Recognition of a DksA/TraR zinc finger protein by an antibody Fv

The surface covered by this antibody Fv combined a helical face, bearing both charged and aliphatic side chains, with a cysteine-containing loop. It belonged to a bacterial zinc finger DksA/TraR C4-type domain-containing protein. All structures and changes in binding described here were computed, not measured.

Target sequence: MDSLAREARDALVQRGERLRSRARPPPSVPEPGSLLSEAERQELLDIDAALQRIAGGQFGRCERCGGAMGRHRLRAIPEARYCMTCATLGR

Starting Fv: VH: EVQLLESGGGLVQPGGSLRLSCAASGFTFSDYVMSWVRQAPGKGLEWVSSIALKHGLAYYADSVKGRFTISRDNSKNTLYLQMNSLRAEDTAVYYCARELIGVKGSSRYLDVWGQGTTVTVSS VL: QAVLTQPASLSASPGASASLTCTLRSGISVYLKNIYWYQQKPGSPPQYLLRYYSDSNKQQGSGVPSRFSGSKDASANAGILLISGLQSEDEADYYCMILYSIRLVFGGGTKLTVL

Predicted starting complex, target first:
């Protein structure tokens, strides 16, 4: 694992642990009304997916086009799934 | 109008090989992630493999990793699955499917499916 | 342990409602997952029905009747496909799916019989 991927993994693990500690409600509180916002739930999904890409040796590859993503983008958004070009295409 | 048509299935002995093809029409094939999904007789759906638009980025189910190779030829609008070292448990209908990525990129689902091609692996 | 578990079969009367469950394995919270649903009629490929994440984040497949809807039962760690006003053409196999990392993972499917 190269140094950028290791740096990203460590950052994503830390962010994921903070979010998971807030996602689990107290035993007496039902799941509706969770402590995480919808945006935070989406962030946790992206973090988990990024960690799996790192573990599988696919870090830094755009999931749509297959191309390499830039170092600046990956350092700023290690959970990014798409390169700049594919991220700006609608869907 | 959007159509996917699989071919190349057949009867093969264990240890043999087959190459499946999926001809695409009615859409810009090169703009879509493509997938193979299989269904053994009387069983459920099992994702097999997906391939990005280019650069050879592909993902595989553990059950086929090392034996199957997904590929595409964007100039021919065709998806392929090379299946080697076939086993009885690979017997299934194989579907070609187009993957659509939803808004914000966190949704991925199979919106168009072909009719399937049957692979039978038996002695 | 299977990632997604669906009951093998379910029966319901015409005009009634059917509630099809898709239970996620321990360690995977339904709360954090998009749940996708597919319908497959005999002799046909599957067709995409809908996706449910939350009431404000869901998507109906093209041409899918509004009587098909998604929800979640957090206490059971399950996604739910609700089919109201059951019609005979709703008799089919139903599969849930999630994106588990970069993989697409299907449940075992539920055969819905409309009697």
């Amino acid at each position: 694992m190269d140094s950028l991927a290791r740096e990203a993994r460590d950052a994503l693990v830390q962010r994921g642990e903070r979010l998971r500690s807030r996602a689990r409600p107290p035993p007496s509180v039902p799941e509706p009304g969770s402590l995480l916002s919808e945006a935070e739930r989406q962030e946790l999904l992206d973090i988990d997916a990024a960690l799996q890409r790192i573990a599988g040796g696919q870090f830094g590859r755009c999931e749509r086009c297959g191309g390499a993503m830039g170092r600046h983008r990956l350092r700023a958004i290690p959970e990014a799934r798409y390169c700049m070009t594919c991220a700006t295409l609608g869907r | 109008e959007v159509q996917l048509l699989e071919s190349g299935g057949g009867l093969v002995q264990p240890g043999g090989s087959l190459r499946l093809s999926c001809a695409a029409s009615g859409f810009t094939f090169s703009d879509y992630v493509m997938s193979w999904v299989r269904q053994a007789p009387g069983k459920g759906l099992e994702w097999v493999s997906s391939i990005a638009l280019k650069h050879g980025l592909a993902y595989y189910a553990d059950s086929v990793k090392g034996r199957f190779t997904i590929s595409r030829d964007n100039s021919k609008n065709t998806l392929y699955l090379q299946m080697n070292s076939l086993r009885a448990e690979d017997t299934a209908v194989y579907y070609c499917a187009r993957e659509l990525i939803g808004v914000k990129g966190s949704s991925r689902y199979l919106d168009v499916w072909g009719q399937g091609t049957t692979v039978t692996v038996s002695s | 342990q299977a990632v997604l578990t669906q009951p093998a079969s379910l029966s319901a009367s015409p005009g009634a409602s059917a509630s099809l469950t898709c239970t996620l394995r321990s360690g995977i919270s339904v709360y954090l997952k998009n749940i996708y649903w597919y319908q497959q009629k005999p002799g046909s490929p599957p067709q995409y029905l809908l996706r449910y994440y939350s009431d404000s984040n869901k998507q109906q497949g093209s041409g899918v009747p509004s009587r098909f809807s998604g929800s979640k039962d957090a206490s059971a760690n399950a996604g739910i496909l609700l089919i109201s006003g059951l019609q005979s053409e709703d008799e089919a196999d139903y599969y849930c799916m999630i994106l588990y990392s970069i993989r697409l993972v299907f449940g075992g499917g539920t055969k819905l019989t409309v009697l």

Binder residues are marked HC (heavy chain) or LC (light chain), and unmarked residues are the target's. Numbering is sequential along each chain. At the start, CDR-H2 lay against the target loop from Q58 to G67, CDR-H3 reached E63 and Y82, and the LC covered the helix around E38, R41 and L45. Each design was made from, and compared with, the best so far, called the template.

HC L53A shortened a CDR-H2 leucine that rested against R64 and C65 and shared a backbone hydrogen bond with R64. The predicted binding outlook was positive, and this design became the template. Alanine kept the bond but gave up the packing, while HC H55 gained contact and a backbone hydrogen bond with C65. LC Y31 lost its packing against S34 and its bond to R41. The smaller side chain probably let the HC and target backbones fit together more closely.

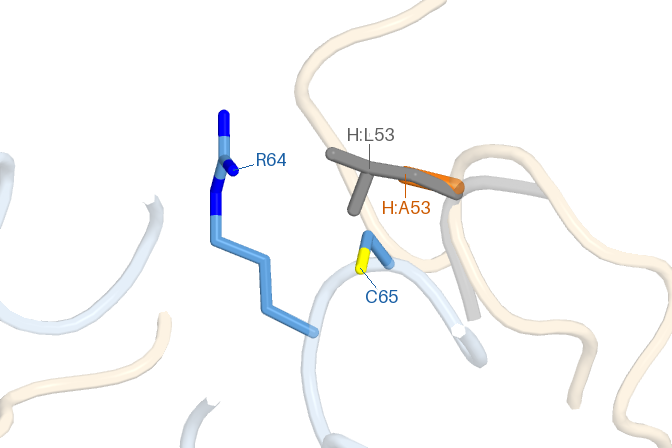
HC L53A is shown beside target R64 and C65, with the old side chain gray, the new one orange and target residues blue. Dashes in these pictures mark polar contacts in a single prediction; the text follows the consensus of the predictions, so the two can differ.

HC Y109H altered a CDR-H3 residue with no lasting target contact. It was predicted to yield a binder equivalent to the template, which was retained. Histidine also stayed clear of the target, presumably leaving little to gain or lose.

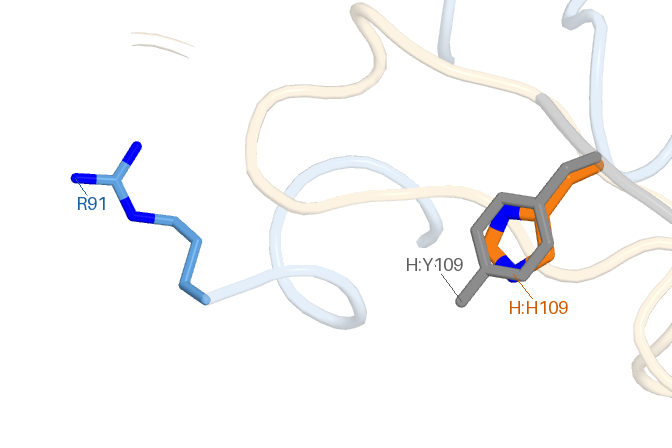
HC Y109H is shown with target R91.

HC A52G removed a CDR-H2 methyl group that sat against C65. Binding was expected to fall sharply, and the mutation was dropped. No reliable pose emerged, but glycine may have both left a gap and loosened the loop.

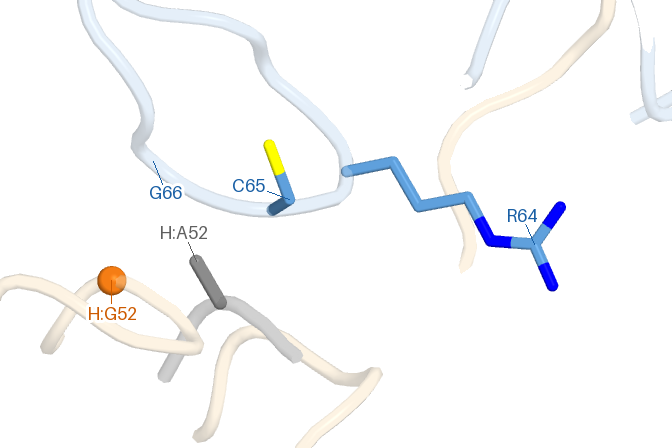
HC A52G is shown with target R64, C65 and G66.

HC L57A trimmed a CDR-H2 leucine lying across R61 and G66. Modelled engagement was severely impaired, so leucine stayed. The variant could not be placed with confidence; loss of nonpolar surface against the target loop was a plausible cause.

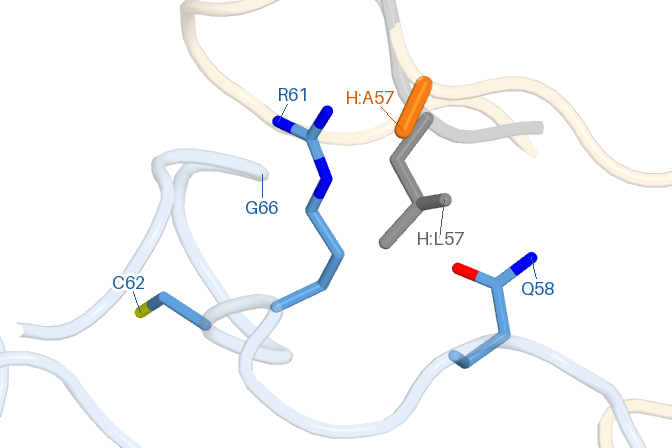
HC L57A is shown with target Q58, R61, C62 and G66.

HC V103I enlarged a CDR-H3 valine that touched G90. The predicted outlook was neutral, and the template stood. Isoleucine leaned on Y82 instead, and LC S56 gained packing against E38, apparently an exchange of similar worth.

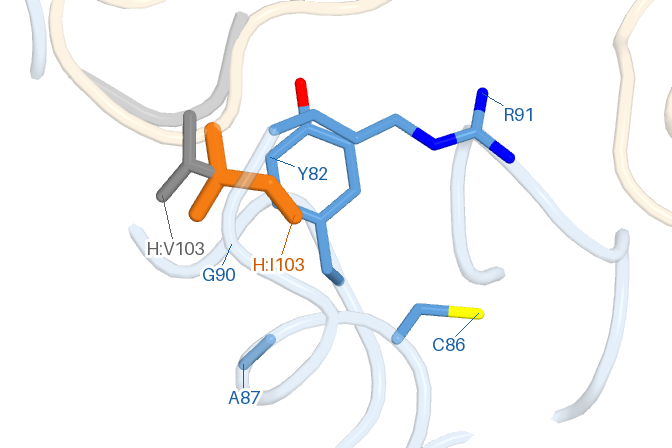
HC V103I is shown with target Y82, C86, A87, G90 and R91.

HC R108W replaced a CDR-H3 arginine lying near the like charge of R81. It yielded a looser predicted binder and was set aside. With no dependable pose, the cause remained uncertain. The arginine had formed a salt bridge with E63 in the starting design, an option that tryptophan lacked.

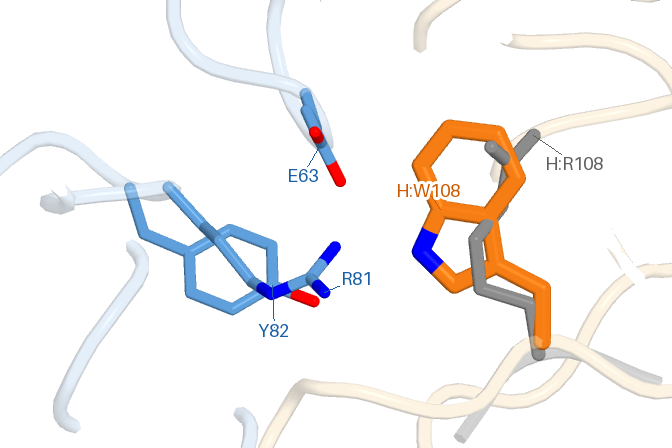
HC R108W is shown with target E63, R81 and Y82.

HC A53I put a branched side chain where alanine made only its backbone bond to R64. Binding was expected to fall, and alanine was kept. Isoleucine held that bond and pressed against R64 and C65, but the backbone bond between HC H55 and C65 disappeared. As with leucine, bulk here seemed to cost more in backbone fit than it returned in packing.

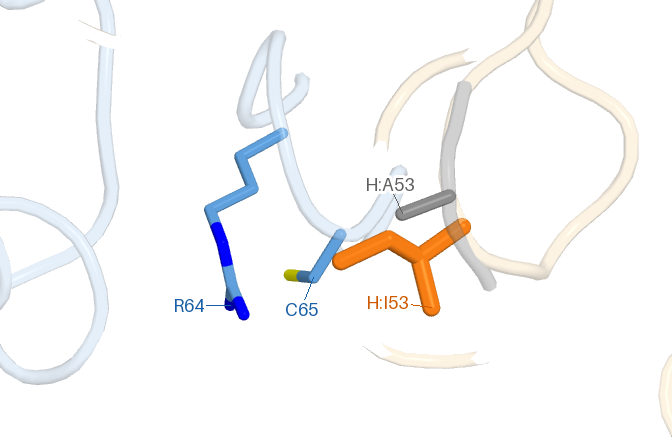
HC A53I is shown with target R64 and C65.

HC S106T added a methyl group to a CDR-H3 serine that contacted L45 and hydrogen-bonded to R81. Predicted engagement was preserved, and the template was unchanged. Threonine merely grazed Q42, suggesting that the serine's contacts had contributed little.

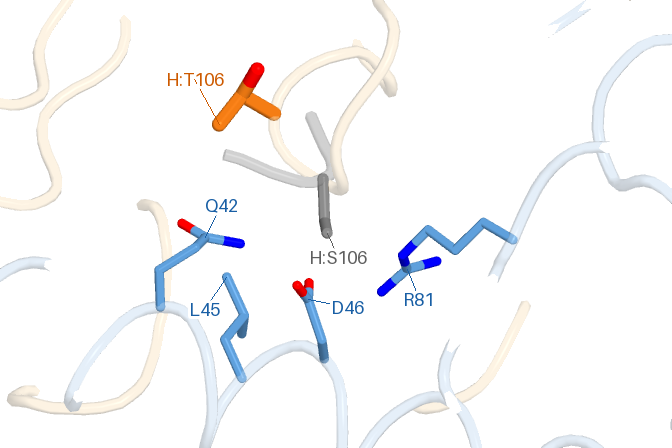
HC S106T is shown with target Q42, L45, D46 and R81.

HC A52D placed a carboxylate where alanine met C65. The computed outlook was strongly negative, and the mutation was rejected. No trustworthy pose was obtained. Together with the glycine result, this suggested a snug site that suited a methyl group and could not bury a larger, charged one.

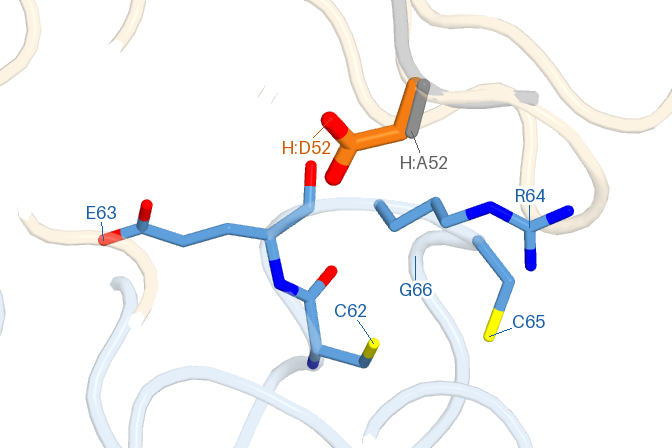
HC A52D is laid onto the template's pose, beside target residues C62 to G66.

HC V33Q exchanged a CDR-H1 valine resting on R64 for a longer, polar residue. It was predicted to yield a looser binder, so valine remained. Glutamine only brushed E63 and R64, and probably supported the arginine less well than compact, nonpolar valine.

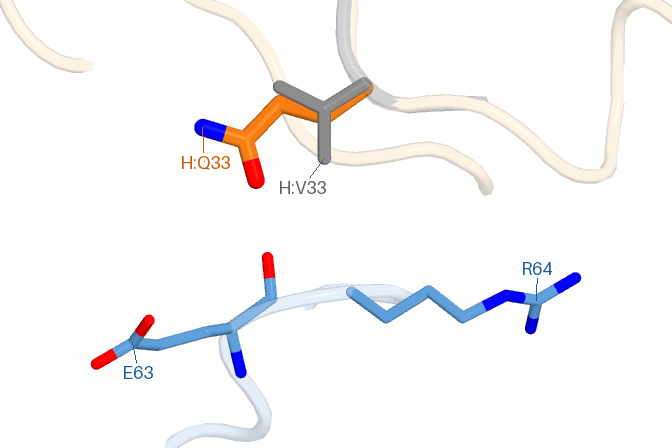
HC V33Q is shown with target E63 and R64.

HC Y59E replaced a CDR-H2 ring that lay against Q58. Binding was expected to fall steeply, and tyrosine was retained. The pose was uncertain, but losing the ring while adding negative charge in the region of E63 may have been doubly costly.

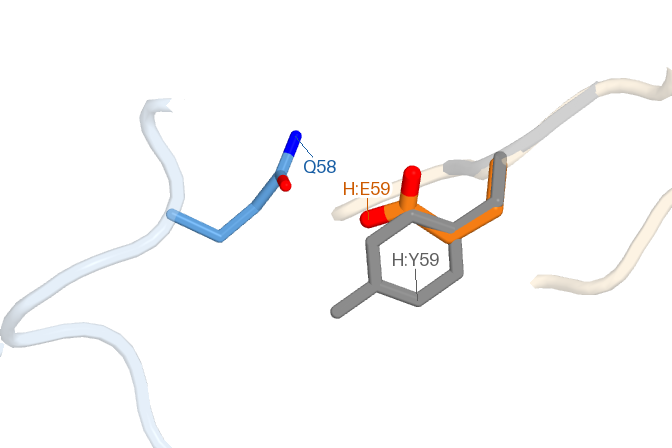
HC Y59E is laid onto the template's pose, beside target Q58.

LC N34Q lengthened a CDR-L1 asparagine that scarcely reached L45. Modelled engagement was preserved, and the template stood. Glutamine made fuller contact with L45, while LC Y31 lost its packing against R41, so the two effects may have cancelled.

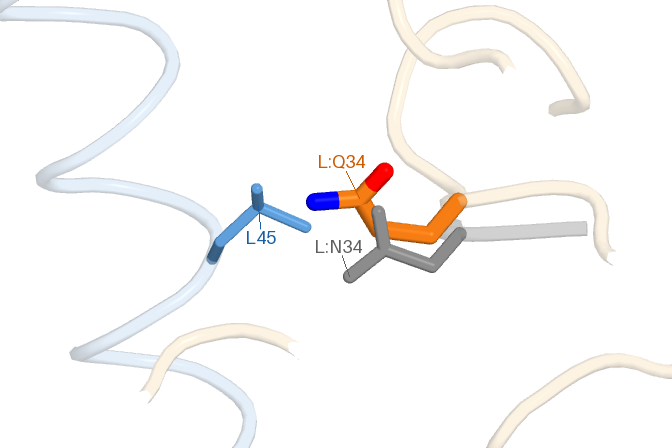
LC N34Q is shown with target L45.

HC G105L added a side chain at a CDR-H3 glycine that skimmed Q42 and L45. The predicted outlook was neutral, and the mutation was not adopted. Leucine touched the same residues just as lightly, suggesting room for bulk but no pocket to reward it.

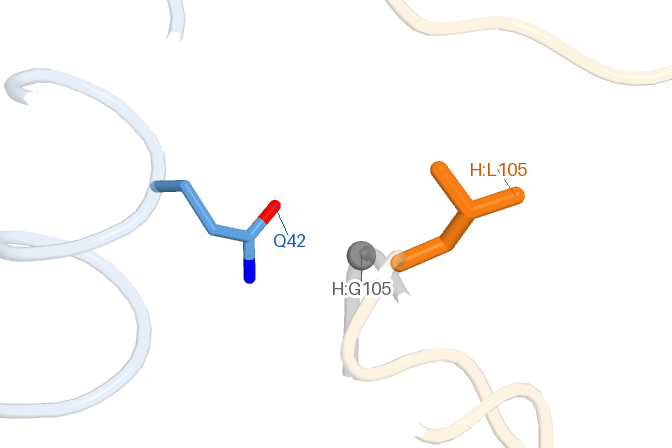
HC G105L is shown with target Q42.

HC H55G removed the ring of a CDR-H2 histidine that lay against C65, G66 and G67 and made backbone hydrogen bonds with R61 and C65. It yielded a much tighter predicted binder, which became the template. Glycine hardly touched C65 and G66, and the pose shifted. HC L57 left G66 and gained R53, Q58 and E63, while HC Y59 lost its packing against Q58, as did LC Y31 against R41. Despite its contacts, histidine may have propped the Fv in a poorer position, which glycine's small size or backbone freedom relieved.

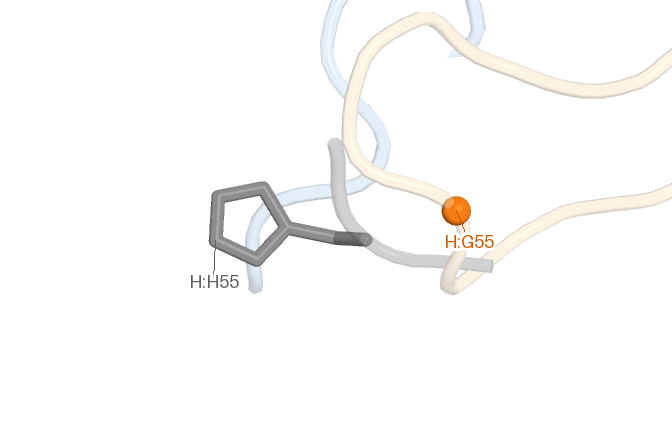
HC H55G is shown with the old binder laid onto the new pose, and no target residue near enough to draw.

LC K33Y introduced a ring in CDR-L1, where lysine made only glancing contact with L45. Binding was expected to rise, and the mutation was carried into the template. Tyrosine settled against L45, probably a better match for that nonpolar side chain than a charged lysine. Across the interface, HC D31 gained a salt bridge with R91, and HC Y32 and HC L100 closed against it, while R53 lost its contact with HC L57 and its hydrogen bond with HC Y59.

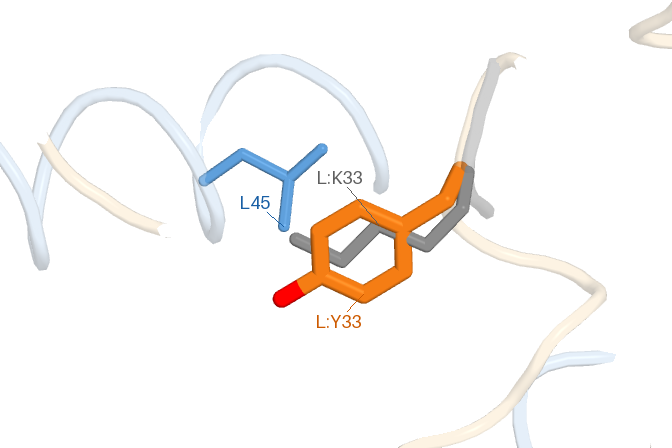
LC K33Y is shown beside target L45, with the old binder laid onto the new pose.

HC L57W enlarged the leucine now seated against Q58, R61 and E63. Predicted engagement was greatly impaired, and leucine was kept. Tryptophan touched E63 and hydrogen-bonded to the C62 backbone. Some contacts formed elsewhere, but HC A52 lost C65, and R91 lost its salt bridge with HC D31 and its packing with HC Y32. Given the alanine result, this site seemed to need an intermediate size.

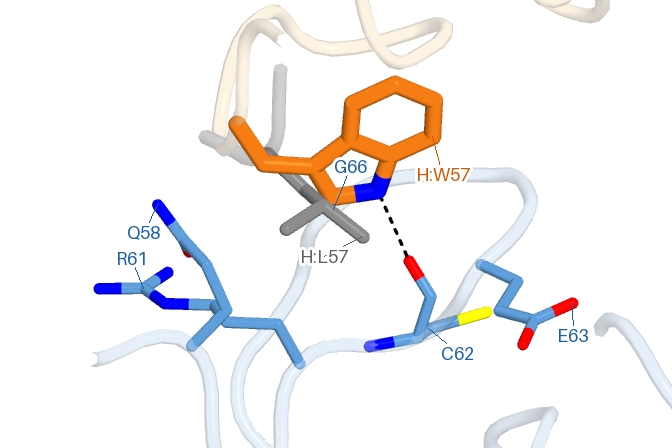
HC L57W is shown with target Q58, R61, C62, E63 and G66.

LC Y33F removed the hydroxyl from the ring lying on L45. The computed outlook was neutral, so tyrosine stayed. Phenylalanine covered L45 too, implying that the ring mattered more than the hydroxyl. HC D31 gained a backbone hydrogen bond to R64, and LC A74 lost touch with E31.

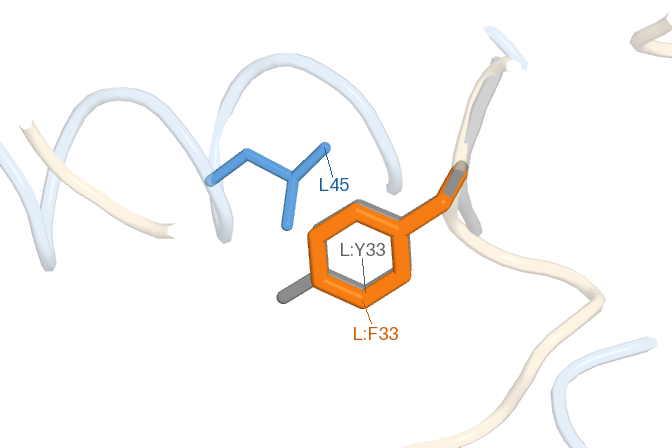
LC Y33F is shown with target L45.

The best design overall was HC L53A + HC H55G + LC K33Y, predicted to bind far better than the starting Fv.

Final Fv: VH: EVQLLESGGGLVQPGGSLRLSCAASGFTFSDYVMSWVRQAPGKGLEWVSSIAAKGGLAYYADSVKGRFTISRDNSKNTLYLQMNSLRAEDTAVYYCARELIGVKGSSRYLDVWGQGTTVTVSS VL: QAVLTQPASLSASPGASASLTCTLRSGISVYLYNIYWYQQKPGSPPQYLLRYYSDSNKQQGSGVPSRFSGSKDASANAGILLISGLQSEDEADYYCMILYSIRLVFGGGTKLTVL

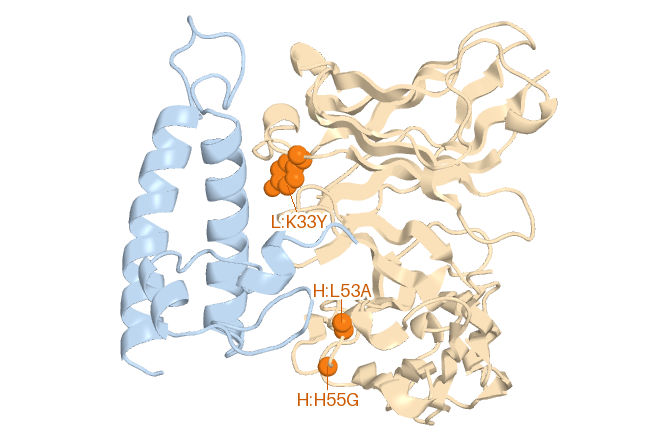
The final complex is shown with the target pale blue, the binder pale orange and side chains that differ from the start as orange spheres.

The predictions favored a CDR-H2 that met the target's cysteine loop backbone to backbone, with HC A53 bonded to R64 and HC K54 to C65. That fit was best with alanine at HC 52 and 53 and glycine at HC 55, flanked by a medium-sized leucine at HC 57, tyrosine at HC 59 and compact valine at HC 33. On the helix they favored an aromatic ring at LC 33 over L45, alongside LC Y31 and LC Y53 at R41. Salt bridges from HC R108 to E63 and from HC D31 to R91 accompanied this packing.

The predictions argued against bulk at HC 53, glycine or aspartate at HC 52, a much smaller or larger residue at HC 57, glutamate at HC 59, glutamine at HC 33 and tryptophan at HC 108. The substitutions tried at HC 103, 105, 106 and 109 and at LC 34 made little predicted difference. At the cysteine loop, a close backbone fit appeared to count for more than added side-chain contact.